# Side-chain swaps in a minibinder against a MarR regulator

The target is a MarR family transcriptional regulator from Gammaproteobacteria.

Target sequence: MNKYNELPQLPKVEKNKLIILLNQNAVRDTNLIRSFEKPRDFYLFSILLHNEIIRTKENRTIEISIKELQETYKIFRGESKYDLMDFLNQINNEIFSYFVLDKENEILTYNINLDYFDTNSNTFFVNVCLLKGLKINSQKIALFLMSMGPHAKYLHLSHIAKLLDIEDKSQKLKQKSANTAIETLSKHNFIKDTKYDRSKKVFYFKMEDLKLKETIKDLPDIFCLY

Starting minibinder: MRELKFNLNEYEGEPSAYDVVITILKFLYFARRLGPSGRLIVSEEDAKKQAERVLKVKDEIEPEIKESMKKNLLKAAEEFGLEAAKILFEALQ

Predicted complex (target, then binder):
């Protein structure tokens, strides 16, 4: 039970506006991305980060029940409560200074590590709704491209293999998985003018400005959340 | 409780209009989250330096984005007492 009228409730996430700030290391080191097995995983993670916005004064600790997650957000309503708690129980990263799942009461309690948000040189915005409809492999590459910003021009096949956690697989599988992911990102208007250099094993492309502009356009309204 | 020191002038090379917009939007993101509690620390000297960059690129910024940034900067200056926000607002006028 909240003591104050200004204490947080779960925020409504507008259909096209789930915006988070990530440290580039979360996607460049691949440790965070490697833990994700389903598109749902990044959405859940993003919602936890976004709920930090509703802190207004002294209390930065958030409590949320698994039932509230499932009732509030459509993407979780078909998920096993057990599967959600298993994923939450595996989260171990620098983004949280406190992260505890009470399995008996089905309540997650967490707090964000502000040191994780080193400014300008290490952070980037993600409009999570722009990732909608992407399979997990394409999401991982899209997140990395967003971390590089508008100047991204190429990706080496070996780096894609690292991002997708398939470094130990055959070259045929690596090539097929990368080709599929790059083609999907082109169809979803993240990149254009794709070419593959077989001798260098490099995908060349141009970033689509529209996705980046959509991210920027939505950010000025962040004071309208809640 | 921890304070966040926000550096308005961390750039790699010559900042573009995109870089300036993103920096201001990050500042506003933390102003909303940390401004009410007074935990956002921003140097006025850094804000004046960033304002010089804003003046160079402000005509390249899409009008809708510029107006939204001005609205939010003014709000941050008035509601949270963030002098850096006032300096940046004036540069965008």
């Amino acid at each position: 039970m909240n003591k104050y009228n200004e204490l947080p409730q779960l925020p409504k996430v507008e259909k096209n506006k789930l915006i988070i700030l990530l440290n580039q290391n979360a996607v460049r080191d691949t440790n965070l991305i490697r833990s994700f097995e389903k598109p749902r995983d990044f959405y859940l993670f993003s919602i936890l980060l976004h709920n930090e916005i509703i802190r207004t004064k002294e209390n930065r600790t958030i409590e949320i029940s698994i039932k509230e997650l499932q009732e509030t957000y459509k993407i979780f309503r078909g998920e096993s409560k057990y599967d959600l708690m298993d994923f939450l129980n595996q989260i171990n990263n620098e983004i949280f200074s406190y992260f505890v799942l009470d399995k008996e009461n089905e309540i997650l309690t967490y707090n964000i590590n502000l040191d994780y948000f080193d400014t300008n040189s290490n952070t980037f915005f993600v409009n999570v709704c722009l990732l909608k409809g992407l399979k997990i492999n394409s999401q991982k590459i899209a997140l990395f491209l967003m971390s590089m910003g508008p100047h991204a021009k190429y990706l080496h096949l070996s780096h894609i293999a690292k991002l997708l956690d398939i470094e130990d697989k055959s070259q045929k599988l690596k090539q097929k998985s990368a080709n599929t992911a790059i083609e999907t990102l082109s169809k979803h208007n993240f990149i254009k003018d794709t070419k593959y250099d077989r001798s260098k094993k490099v995908f060349y492309f141009k970033m689509e400005d529209l996705k980046l502009k959509e991210t920027i356009k939505d950010l000025p309204d962040i004071f309208c959340l809640y | 409780m921890r304070e966040l020191k926000f550096n308005l002038n961390e750039y790699e090379g010559e900042p573009s209009a995109y870089d300036v917009v993103i920096t201001i939007l990050k500042f506003l993101y933390f102003a909303r989250r940390l401004g009410p509690s007074g935990r956002l620390i921003v140097s006025e000297e850094d804000a004046k330096k960033q304002a010089e960059r804003v003046l160079k690129v402000k005509d390249e910024i899409e009008p809708e984005i510029k107006e939204s940034m001005k609205k939010n900067l003014l709000k941050a200056a008035e509601e949270f007492g963030l002098e850096a926000a006032k300096i940046l607002f004036e540069a965008l006028q």

Every structure here is a computed model, and every binding outcome is a prediction rather than a measurement.

## Design 1: K5→L + L8→Y + L25→V + P36→T

The starting binder is the first template, meaning the best design so far. Its L25, in helix 1, rests against target F125, L219 and P220. Binder K5 grazes target T119, while loop residues L8 and P36 have no lasting partners. What does swapping all four do?

Prediction: The design ranks about the same, and the template stays. The binder shifts, with V25 keeping leucine's partners and adding target F223, and T36 meeting target E58. Losses elsewhere may offset these gains.

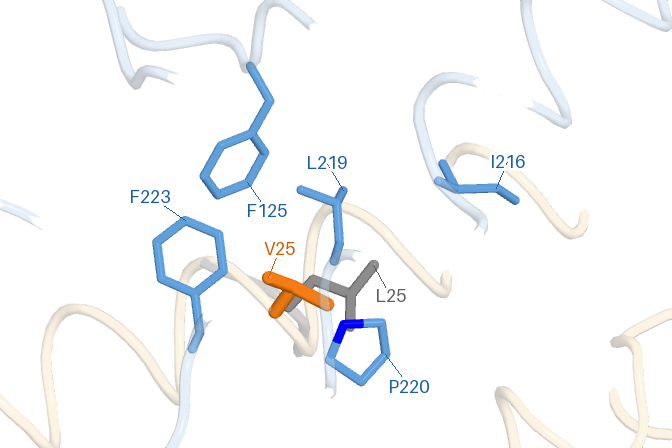
L25→V near target F125, L219, P220 and F223, with the old side chain gray, the new one orange and target residues blue. Only one of the repeated predictions is pictured each time, with dashes for its possible hydrogen bonds; the text counts only contacts that most of the models share.

## Design 2: F6→N

Binder F6, in a loop, only brushes target N120. How does asparagine fare there?

Prediction: Predicted binding is weaker, so F6 stays. N6 finds no stable partner, the binder moves, and its N7 and E10 lose hydrogen bonds to target N120 and S121. The ring may help position this loop.

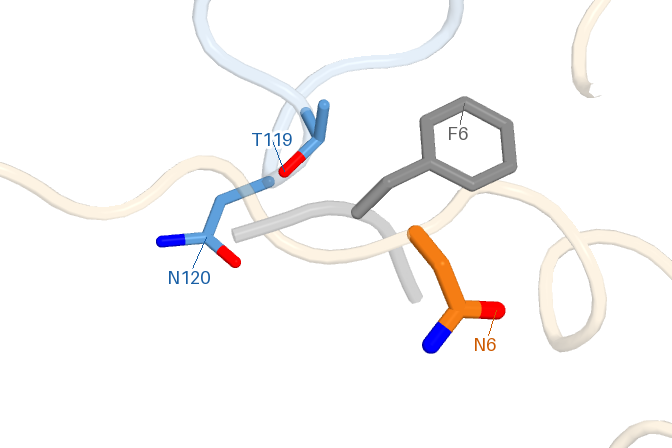
F6→N beside target T119 and N120.

## Design 3: K26→T + S68→V

Binder K26, in helix 1, lies against target L21, T123 and F125 and hydrogen-bonds to T123 and the N120 backbone. Binder S68, in helix 3, hydrogen-bonds to the backbone of target P220. What follows from replacing both?

Prediction: The pair ranks worse and is dropped. T26 reaches only target T123, and V68 touches target P220 without the hydrogen bond. Either the shorter reach at 26 or the missing hydroxyl at 68 could be responsible.

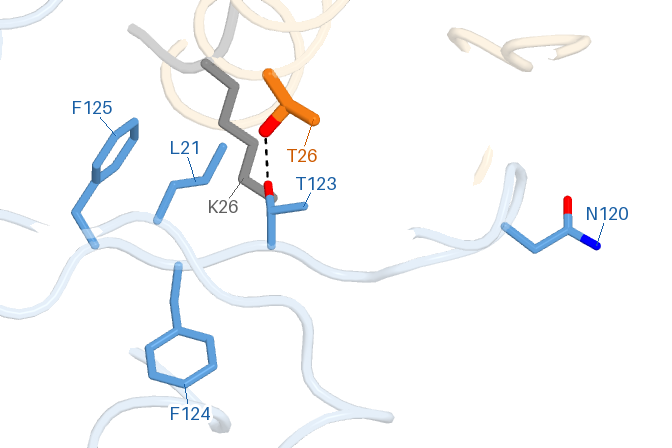
K26→T among target L21, N120, T123 and F125.

## Design 4: R2→K

Binder R2, in the first strand, forms a salt bridge with target D115. What changes with lysine?

Prediction: Predicted binding is essentially level, and the template keeps R2. K2 forms the same bridge, suggesting that either positive side chain can serve.

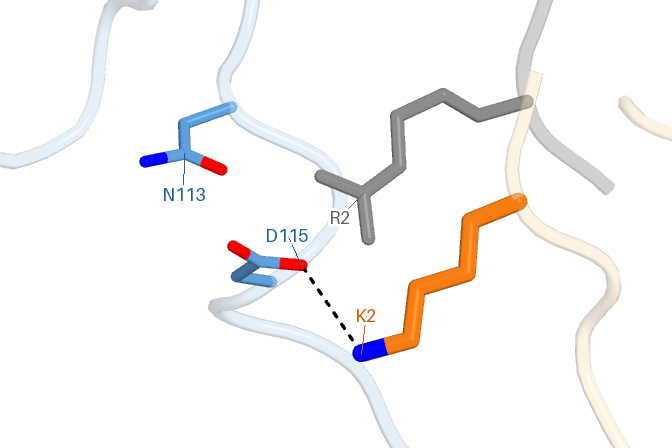
R2→K near target N113 and D115.

## Design 5: Y18→D

Binder Y18, early in helix 1, leans on target P150 and I216. What happens when aspartate replaces it?

Prediction: The swap is predicted to strengthen binding, and this becomes the template. D18 trades the ring's contacts for a salt bridge with target K213. A negative charge probably suits the neighborhood of that lysine.

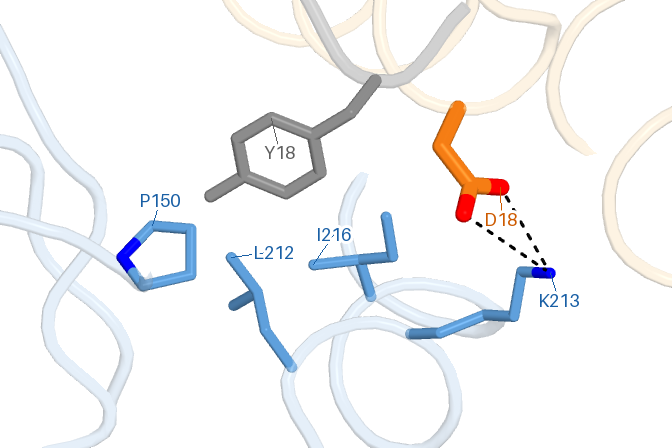
Y18→D with target P150, L212, K213 and I216.

## Design 6: M1→S

The binder's first residue, M1, makes no persistent contact with the target. Does serine make a difference?

Prediction: The ranking hardly moves, so M1 remains. S1 is equally unengaged, as might be expected at a loose chain end.

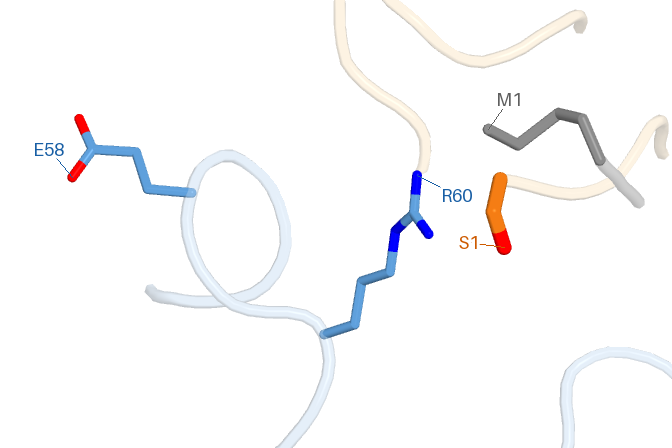
M1→S with target E58 and R60.

## Design 7: N7→Q + Y29→M + G35→E + S37→R

Binder Y29, in helix 1, touches target L21, I53 and F223. In the binder's loops, N7 makes a backbone hydrogen bond to target N120, G35 skims target K57, and S37 hydrogen-bonds to target E58. How do these swaps fare together?

Prediction: They come out behind in the prediction and are discarded. Q7 keeps the backbone bond, M29 contacts target L21, I53, F125 and I222, E35 has no regular partner, and R37 meets target R60 and L114. Flexible methionine may fill the hydrophobic patch less well than a ring, but no single swap can be blamed.

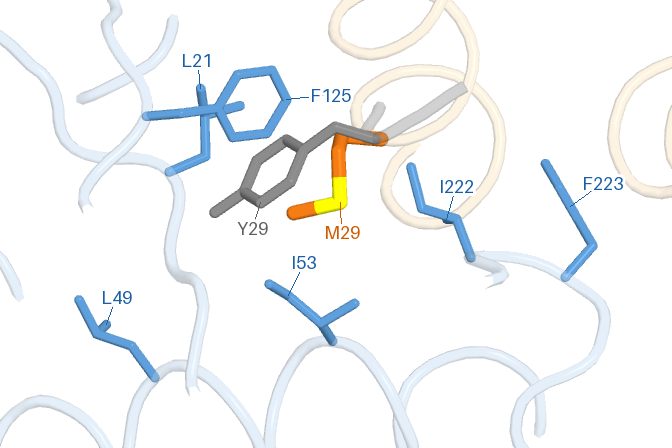
Y29→M among target L21, I53, F125, I222 and F223.

## Design 8: S16→N + L25→Y + S37→T + I87→R

Binder L25 now sits against target F125, I216 and L219, and binder S37 hydrogen-bonds to target E58. The binder's S16, in a loop, and I87, in helix 4, lack consistent target contacts. What does this combination do?

Prediction: Predicted binding is stronger, and all four swaps enter the template. Y25 spans target F125, L219, P220 and F223, while the other new residues form no lasting contacts. A broad ring covering this hydrophobic surface is the likeliest explanation, though this design does not isolate it.

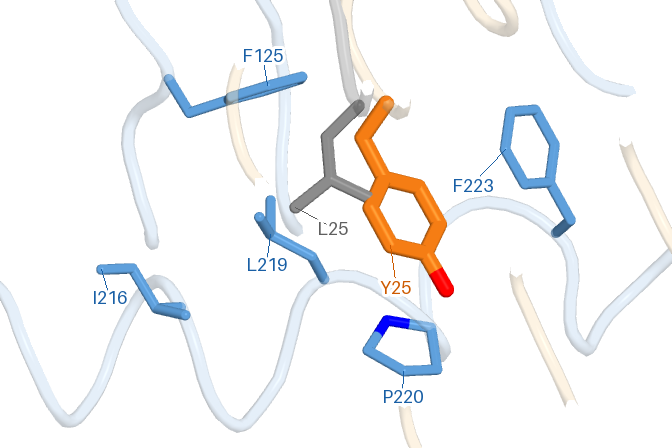
L25→Y against target F125, I216, L219, P220 and F223.

## Design 9: S68→I

Binder S68 rests on target P220. What is the effect of isoleucine at this helix 3 position?

Prediction: The design is predicted to bind far worse, so serine stays. I68 still touches target P220, but the binder shifts, its F6 and N7 losing target N120 and its D18 losing target I216. A branched side chain may crowd this spot, which would also fit the valine in design 3.

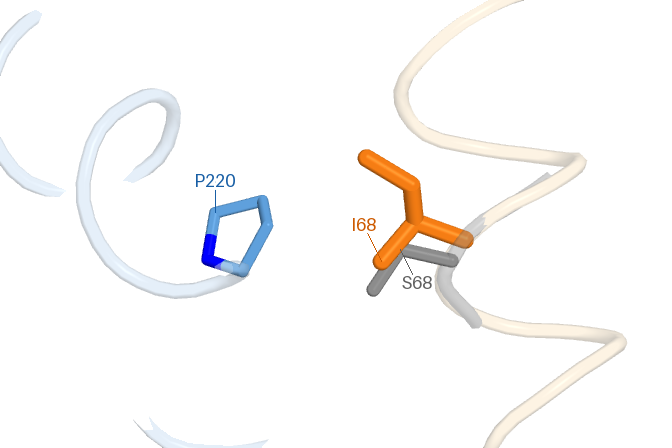
S68→I beside target P220.

## Design 10: I22→V + L28→K

In the binder's helix 1, I22 contacts target F125 and I216, and L28 contacts target F223. How do valine and lysine compare?

Prediction: The design ranks far worse and is set aside. It has no reliable modeled placement on the target, so its contacts are unknown. Shrinking one hydrophobic side chain and putting a charge in place of another could each undermine the packing.

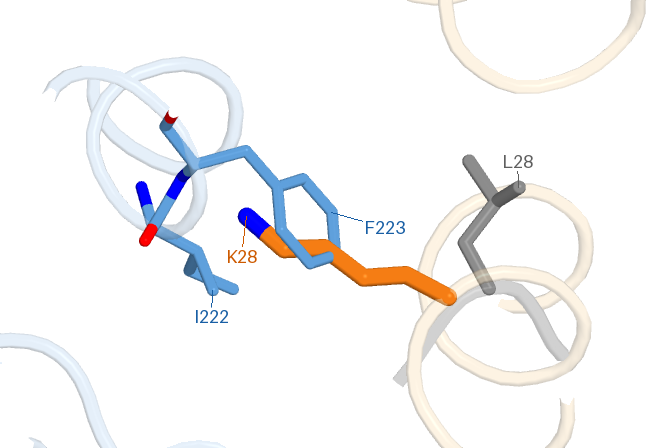
L28→K near target I222 and F223, with the variant overlaid on the template's pose.

## Design 11: Y25→T

Binder Y25 covers target F125, L219, P220 and F223. What if it alone becomes threonine?

Prediction: Predicted binding is much weaker, and Y25 is retained. T25 still reaches target F125, L219, I222 and F223, so its partners alone do not explain the drop. A small polar side chain probably buries much less of this surface than the ring does.

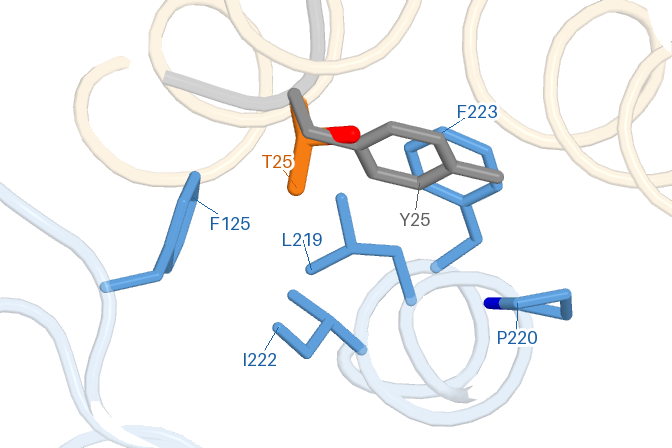
Y25→T with target F125, L219, P220, I222 and F223.

## Design 12: Y11→F + E62→D

Binder Y11 and E62 lie in loops, neither in sustained contact with the target. What comes of removing a hydroxyl from one and shortening the other?

Prediction: The design comes out ahead in the prediction and becomes the template. Neither new residue engages the target, although binder F30, R32 and R33 gain contacts with target F117, I53 and E52, respectively. The effect seems indirect, and the contacts do not reveal its cause.

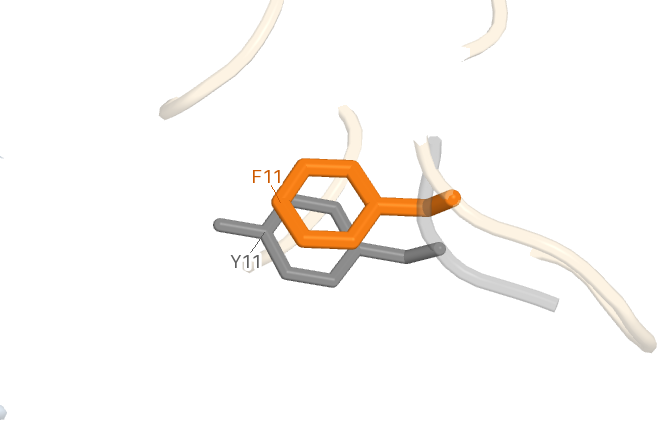
Y11→F, with no target residue near enough to draw.

## Design 13: Y25→L + I65→F

Binder Y25 now lies across target F125, L219, P220 and I222, while binder I65, in helix 3, touches target P220. What happens with leucine back at 25 and a ring at 65?

Prediction: The pair is predicted to weaken binding greatly, and the template stands. L25 contacts target F125, I216 and F223, and F65 meets target I216 and K217, leaving neither on target P220. Losing tyrosine plausibly matters, as in design 11, but F65 may contribute.

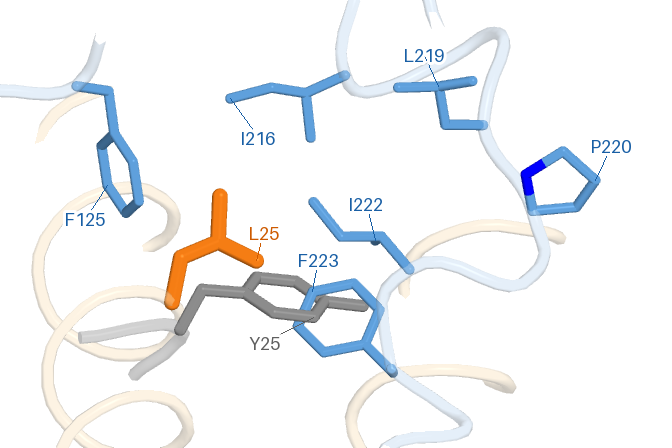
Y25→L among target F125, I216, L219, P220, I222 and F223.

## Design 14: L28→W + F30→Q

Along the binder's helix 1, L28 touches target F223, and F30 sits against target L21, F117 and N120. How do tryptophan and glutamine do here?

Prediction: This design ranks worse and is not kept. W28 stays on target F223, while Q30 retains only target L21. A polar amide probably cannot replace the aromatic packing on target F117, though tryptophan's bulk could also cost something.

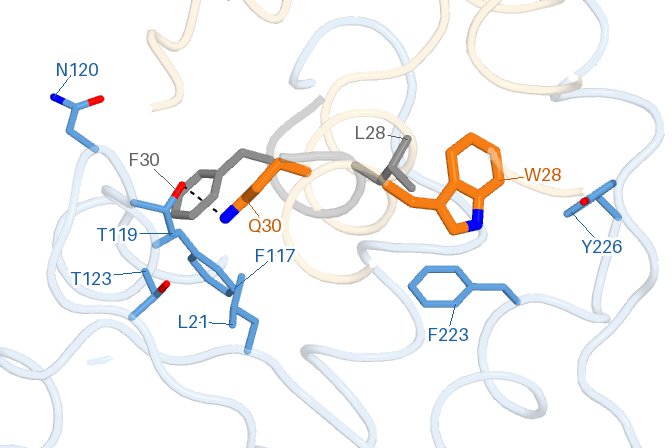
L28→W + F30→Q with target L21, F117, N120 and F223.

## Design 15: R2→V + L4→A + F30→R + L34→F

In the binder's first strand, R2 now only grazes target D115, and L4 touches target D118. In its helix 1, F30 meets target L21, F117 and N120, and L34 meets target L114. What results from changing all four?

Prediction: The design falls far behind in the prediction, leaving the template unchanged. The binder shifts, V2 and A4 hold no partners, R30 moves to target T119, and F34 just brushes target Y4. Binder K26 also loses a hydrogen bond to target T123. Losing the ring at 30 is again a suspect, but the swaps cannot be separated.

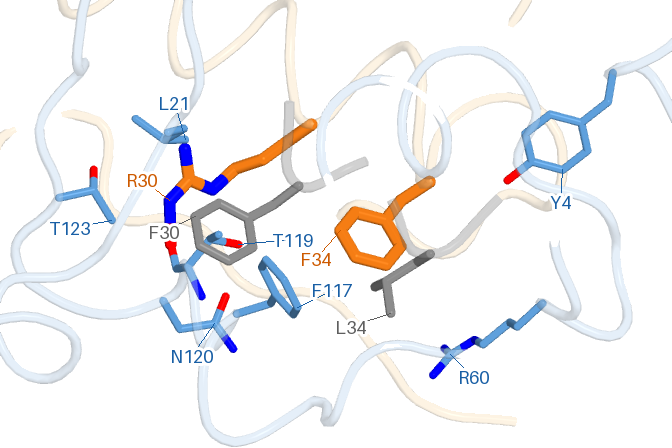
F30→R + L34→F with target Y4, L21, F117, T119 and N120.

## The final design

Design 12 is the best overall and is predicted to bind far better than the start, with a confidently modeled interface. It carries Y11→F + S16→N + Y18→D + L25→Y + S37→T + E62→D + I87→R.

Final sequence: MRELKFNLNEFEGEPNADDVVITIYKFLYFARRLGPTGRLIVSEEDAKKQAERVLKVKDEIDPEIKESMKKNLLKAAEEFGLEAAKRLFEALQ

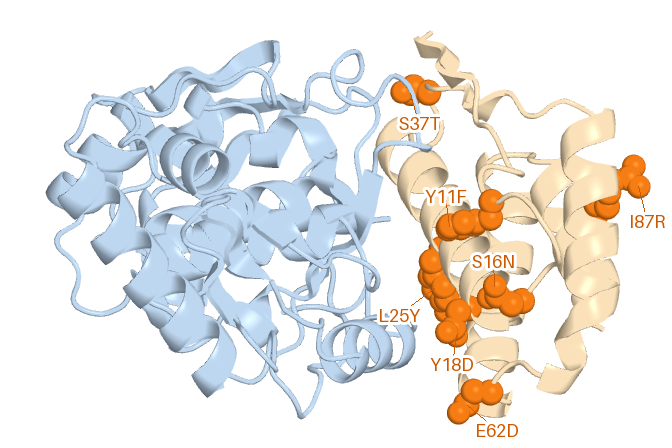
The whole final complex, with the target pale blue, the binder pale orange and side chains that differ from the start as orange spheres.

## What does this target want from a binder?

The predictions favor a largely hydrophobic helix 1 laid across target L21, I53, F117, F125 and the stretch from I216 to F223. Tyrosine at binder position 25 has the clearest support. Combined swaps also point, less directly, to rings at 29 and 30, hydrophobic side chains at 22 and 28, and a long lysine at 26 that hydrogen-bonds to target T123.

Around this core, the models prefer a small serine at binder position 68 against target P220, and phenylalanine at 6 beside target N120. Aspartate is favored over tyrosine at 18, although its salt bridge to target K213 does not persist in the final model. Binder R32 and R33 add polar links to target E52 through I54, but no swap tests them.

The predictions argue against branched side chains at binder position 68, shrinking Y25 and, more tentatively, polar or charged residues at 28 and 30. Loop positions deserve care too, since swaps with little target contact can move predicted binding in either direction.